Substitutions in a nanobody directed at a GatB/YqeY domain-containing protein

The target was a GatB/YqeY domain-containing protein: MGIREELAAELKDALRAGDRARKDVIRQIETEVSTTRSEPGFSGEVDDALYQKVIASYVKKMDKSRQEYLEMGERGAAMAEKLAFEIEYLSRWLPKKLGEDETRALVRETIAELGVAGDPKAAGRVTGTLMKSRGGDLDGSLVSRIVAEELGAG

The starting nanobody, numbered sequentially, was: EVQLQASGGGFVQPGGSLRLSCAASGYTGRFSSMGWFRQAPGKEREFVSAIRSLRRIETYYADSVKGRFTISRDNSKNTVYLQMNSLRAEDTATYYCAPAFLYGGKFKPVSSKYWGQGTQVTVSS

All structures and binding effects reported here were predicted by computation, and none was measured.

1. The first mutant combined L54V, R55K and F101M. In CDR2, Leu54 lay against target Glu88, Ser91 and Arg92, while Arg55 bonded to target Glu6 and the Arg92 backbone. In CDR3, Phe101 touched target Arg66, Ala84, Ile87 and Glu88. Should these substitutions be made, the prediction ran, recognition would deteriorate sharply. No reliable complex emerged to explain why.

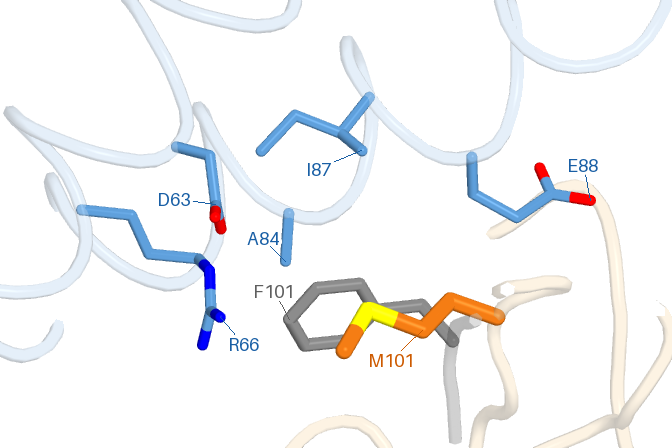
F101M near target Arg66, Ala84, Ile87 and Glu88, with the old side chain gray, the new one orange and target residues blue. Each close-up shows one of several predicted models, with close polar atoms joined by dashes; some don't hold up in repeat predictions, and the text doesn't count them.

2. S32M and V110L altered the starting design's Ser32, hydrogen-bonded to target Glu88, and Val110, which contacted target Glu81 and Ala84. These changes greatly decreased predicted affinity. The binder's placement was uncertain, although losing a hydrogen bond while adding bulk may have contributed.

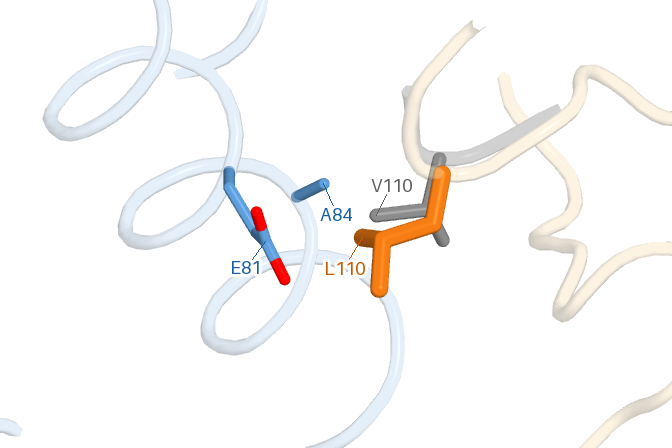
V110L, superimposed on the earlier pose, beside target Glu81 and Ala84.

3. R55G removed the side chain paired with target Glu6, and Y114F removed the hydroxyl of a tyrosine that touched and hydrogen-bonded to target Glu81. The pair was likely a major setback. No dependable pose was found, possibly because both target carboxylates had lost polar partners.

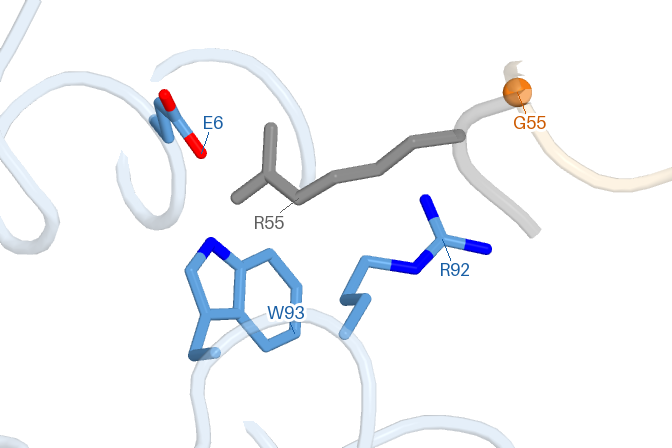
R55G, overlaid on the earlier pose, near target Glu6, Arg92 and Trp93.

4. R52I accompanied V110L. Binder Arg52 had formed a salt bridge to target Glu88 and a hydrogen bond to target Ser91. Modelled binding under these substitutions was severely impaired. New contacts could not be assigned, but isoleucine's side chain could supply neither polar interaction.

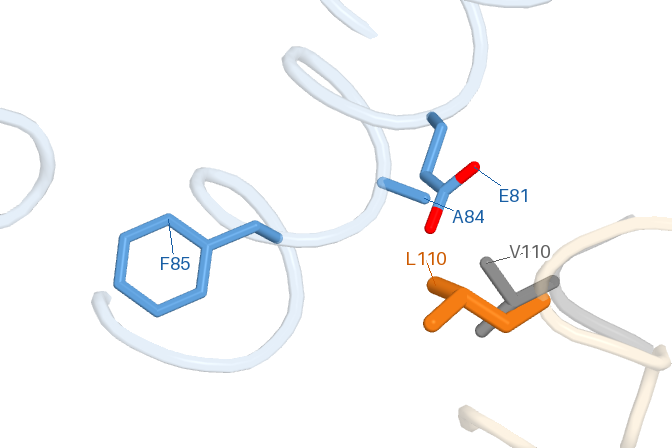
V110L, placed on the earlier pose, near target Glu81, Ala84 and Phe85.

5. R52A and Y114P replaced partners of target Glu88 and Glu81, respectively. Set against the baseline, still the starting design, this mutant was a far weaker predicted binder. Its geometry was unresolved; besides removing polar contacts, the changes may have distorted CDR3 through proline's constrained backbone.

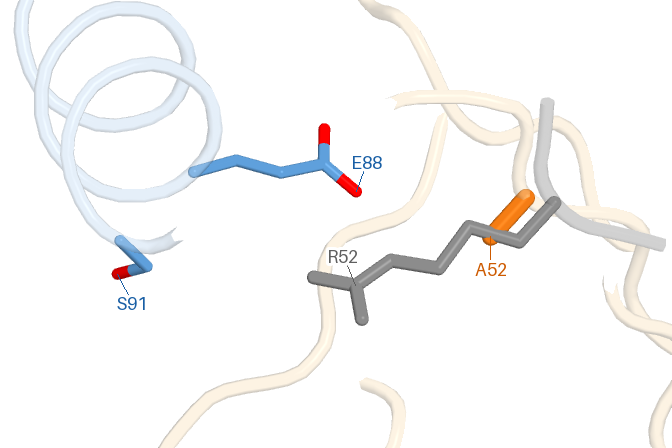
R52A beside target Glu88 and Ser91.

6. F101Y added a hydroxyl to the ring lying against target Ala84 and Ile87, while Y114T removed the ring beside target Glu81. Computed affinity turned out lower. The binder adopted a different pose, with its Tyr101 against target Phe85, Glu88 and Tyr89 and its Thr114 lacking a stable contact. Threonine was perhaps too short to reach the glutamate.

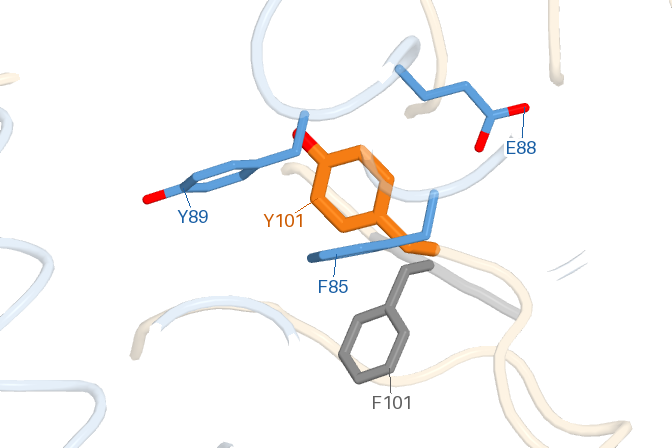
F101Y near target Phe85, Glu88 and Tyr89, with the old binder overlaid on the new pose.

7. F101L and V110E changed hydrophobic binder residues that both touched target Ala84. Were they made, recognition was expected to deteriorate greatly. No convincing arrangement resulted. Leucine may have covered less surface, and the new glutamate may have been repelled by target Glu81.

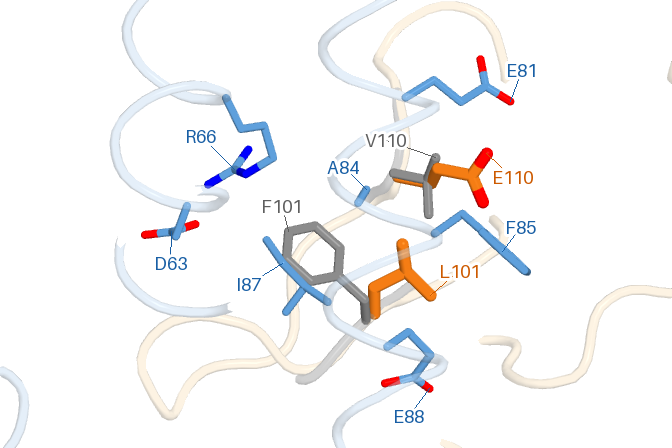
F101L and V110E on the earlier pose, near target Arg66, Glu81, Ala84 and Glu88.

8. S33L replaced a serine hydrogen-bonded to target Glu88, and K106R a lysine that only grazed target Glu100 and Arg145. The changes increased predicted affinity, and this mutant became the baseline. Binder Leu33 rested against target Glu88, while binder Arg106 formed a salt bridge with target Glu100, despite the target's positive Arg145 nearby. These gains apparently outweighed the loss of binder Phe31's contact with target Ala84 and binder Arg52's bond to target Ser91, although neither substitution was tested alone.

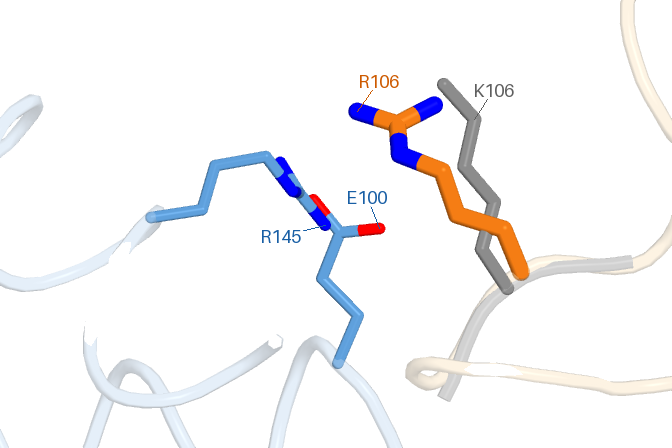
K106R beside target Glu100 and Arg145.

9. R52L, V110I and K113R were introduced into the new baseline, whose Arg52 and Lys113 paired with target Glu88 and Glu81, respectively, and whose Val110 touched target Ala84. The combination was likely a severe setback. No trustworthy complex was obtained. Losing the charge at binder position 52 was a plausible cause, the other changes being conservative.

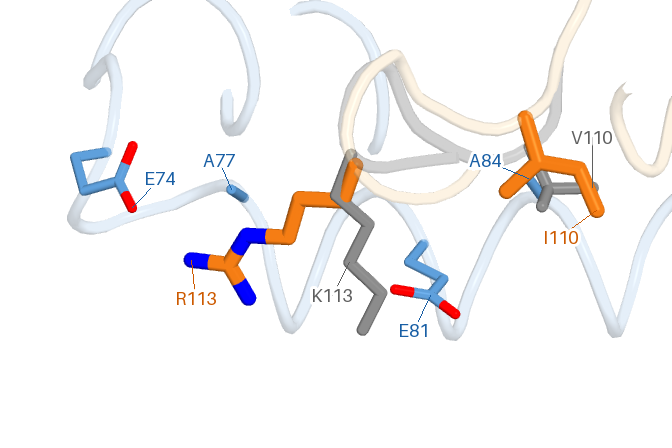
V110I and K113R on the earlier pose, near target Glu74, Ala77, Glu81 and Ala84.

10. L33S restored serine beside target Glu88, while F101Y and Y103W enlarged rings that shared target Ile87. Binder Tyr103 also contacted target Val59, Lys60 and Asp63. Predicted binding under these substitutions was greatly impaired. With no secure pose, crowding by the rings could not be distinguished from loss of the leucine.

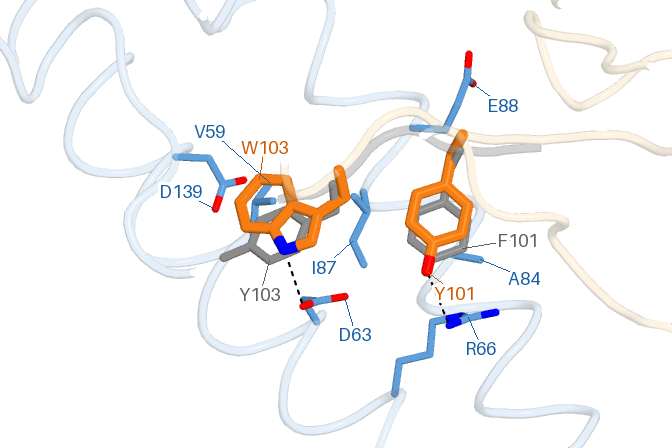
F101Y and Y103W near target Val59, Asp63, Arg66 and Ile87.

11. R30Y and F31N altered CDR1, where Arg30 leaned on target Phe85 and Phe31 only brushed target Glu81. Relative to the baseline, the mutant was modelled as a much weaker binder. It could not be placed reliably, and the modest original contacts did not explain so large an effect.

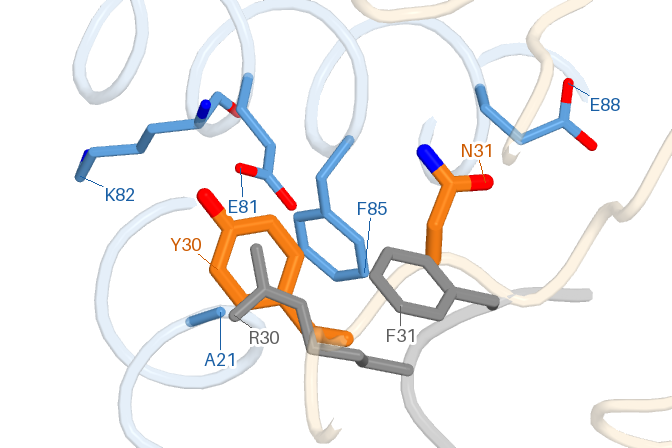
R30Y and F31N near target Ala21, Glu81 and Phe85.

12. A100R replaced an alanine scarcely touching target Glu88, and Y114K the tyrosine bonded to target Glu81. Predicted affinity turned out far lower. Neither new residue held a contact, and the pose shifted, separating binder Leu33, Leu54 and Arg55 from target Glu88, Arg92 and Glu6, respectively. Simply placing positive charges near acidic residues appeared insufficient.

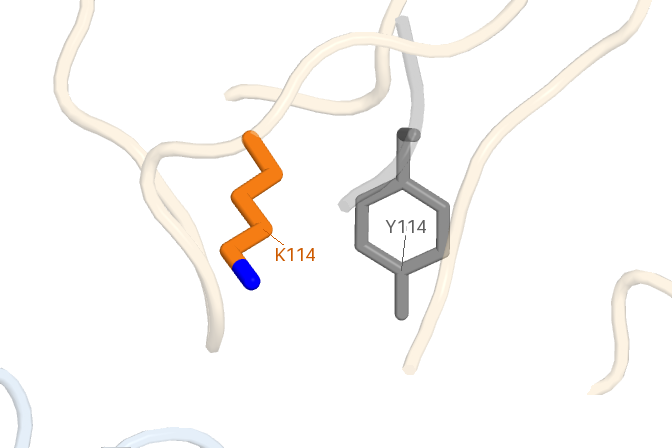
Y114K, with the old binder overlaid on the new pose and no target residue near enough to draw.

13. F101L removed the ring against target Ala84 and Ile87, while G105R replaced a glycine marginally touching target Glu100 and Leu142. Should both be made, recognition was predicted to deteriorate markedly. The complex remained undefined; reduced aromatic packing or lost loop flexibility could have been responsible.

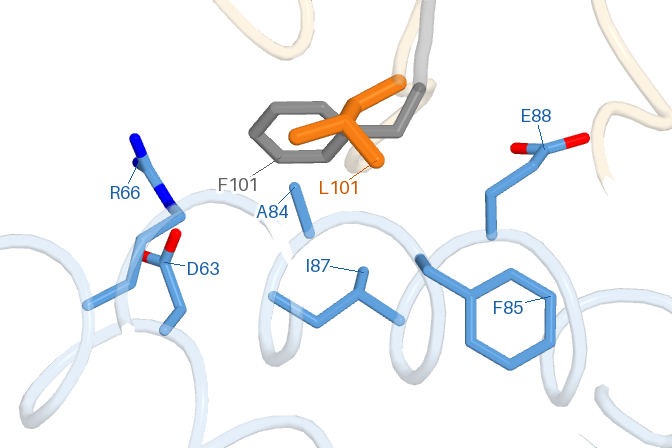
F101L on the earlier pose, near target Arg66, Ala84, Ile87 and Glu88.

14. S32M and V110L were repeated, now alongside Leu33 and Arg106 in the binder. Its Ser32 still hydrogen-bonded to target Glu88, and its Val110 touched target Ala84. Within this binder, the changes increased predicted affinity and were carried forward. Binder Met32 spread across target Phe85, Glu88 and Tyr89, while binder Leu110 kept the alanine contact. Added hydrophobic packing probably helped. Since the same pair had fared badly in mutant 2, its benefit apparently depended on S33L, K106R or both.

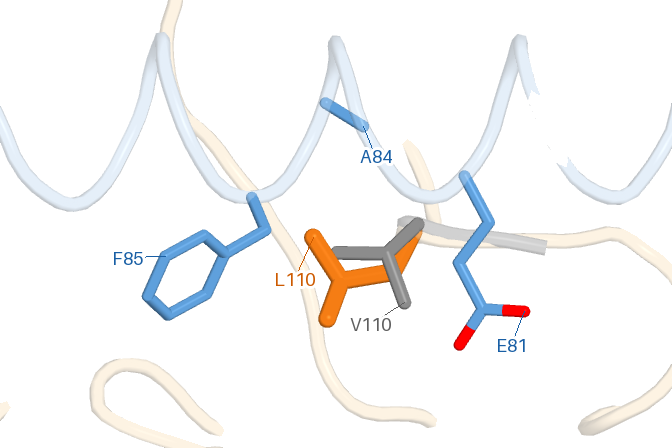
V110L beside target Glu81, Ala84 and Phe85.

15. R52K and Y114S changed the arginine paired with target Glu88 and the tyrosine against target Glu81. Together they were likely a large setback. No credible pose emerged. Lysine preserved the charge but perhaps not arginine's bonding geometry, although losing the tyrosine could equally have been responsible.

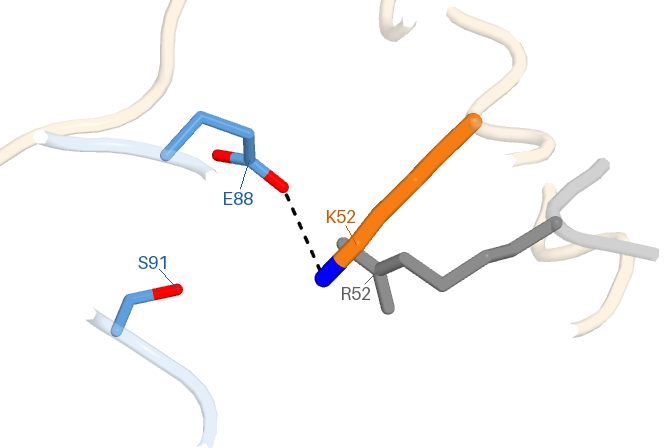
R52K beside target Glu88 and Ser91.

16. M32F, L54T and L102F were combined. Binder Met32 had contacted target Phe85, Glu88 and Tyr89, binder Leu54 hardly reached target Arg92, and the backbone of binder Leu102 hydrogen-bonded to target Glu88. Modelled binding under these substitutions was improved, and all were retained. The new Phe32 lay against target Phe85 and Tyr89, binder Thr54 met target Arg92, and binder Phe102 kept the backbone bond while reaching target Gly99. Better packing plausibly outweighed the approach of binder Asp63 to the like-charged target Glu102, but individual contributions were not separable.

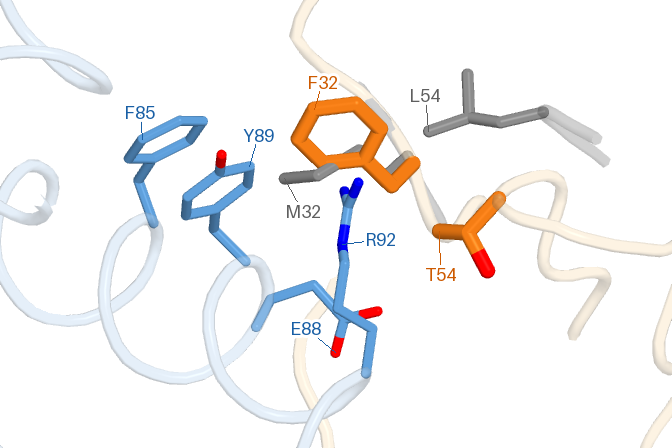
M32F and L54T near target Phe85, Glu88, Tyr89 and Arg92.

Mutant 16 was the best design overall, with a confidently modelled interface and far better predicted binding than the start. It carried S32F, S33L, L54T, L102F, K106R and V110L: EVQLQASGGGFVQPGGSLRLSCAASGYTGRFFLMGWFRQAPGKEREFVSAIRSTRRIETYYADSVKGRFTISRDNSKNTVYLQMNSLRAEDTATYYCAPAFFYGGRFKPLSSKYWGQGTQVTVSS

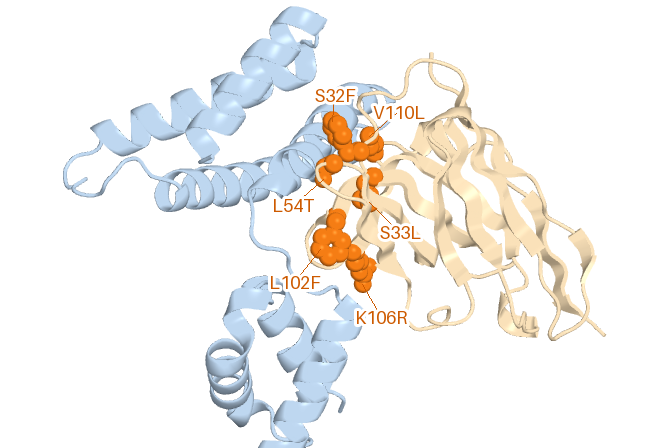
The final complex, with the target pale blue, the binder pale orange and side chains differing from the start as orange spheres.

The predictions favored a binder that covered the target's helical surface from Glu81 to Arg92 with mostly hydrophobic side chains. In the binder, these were Phe32 against target Phe85 and Tyr89, Leu33 against target Glu88, Phe101 and Tyr103 around target Ile87, and Leu110 on target Ala84, with further packing from binder Thr54 and Phe102. They also favored partners for the target's glutamates: binder Arg52 for Glu88, Arg55 for Glu6, Arg106 for Glu100, and Lys113 and Tyr114 for Glu81. Replacing binder Arg52, Arg55, Phe101 or Tyr114 appeared best avoided, since every such mutant had poorer predicted binding, although each also carried other changes. Enlarging binder positions 32 and 110 was favored only once Leu33 and Arg106 were in place.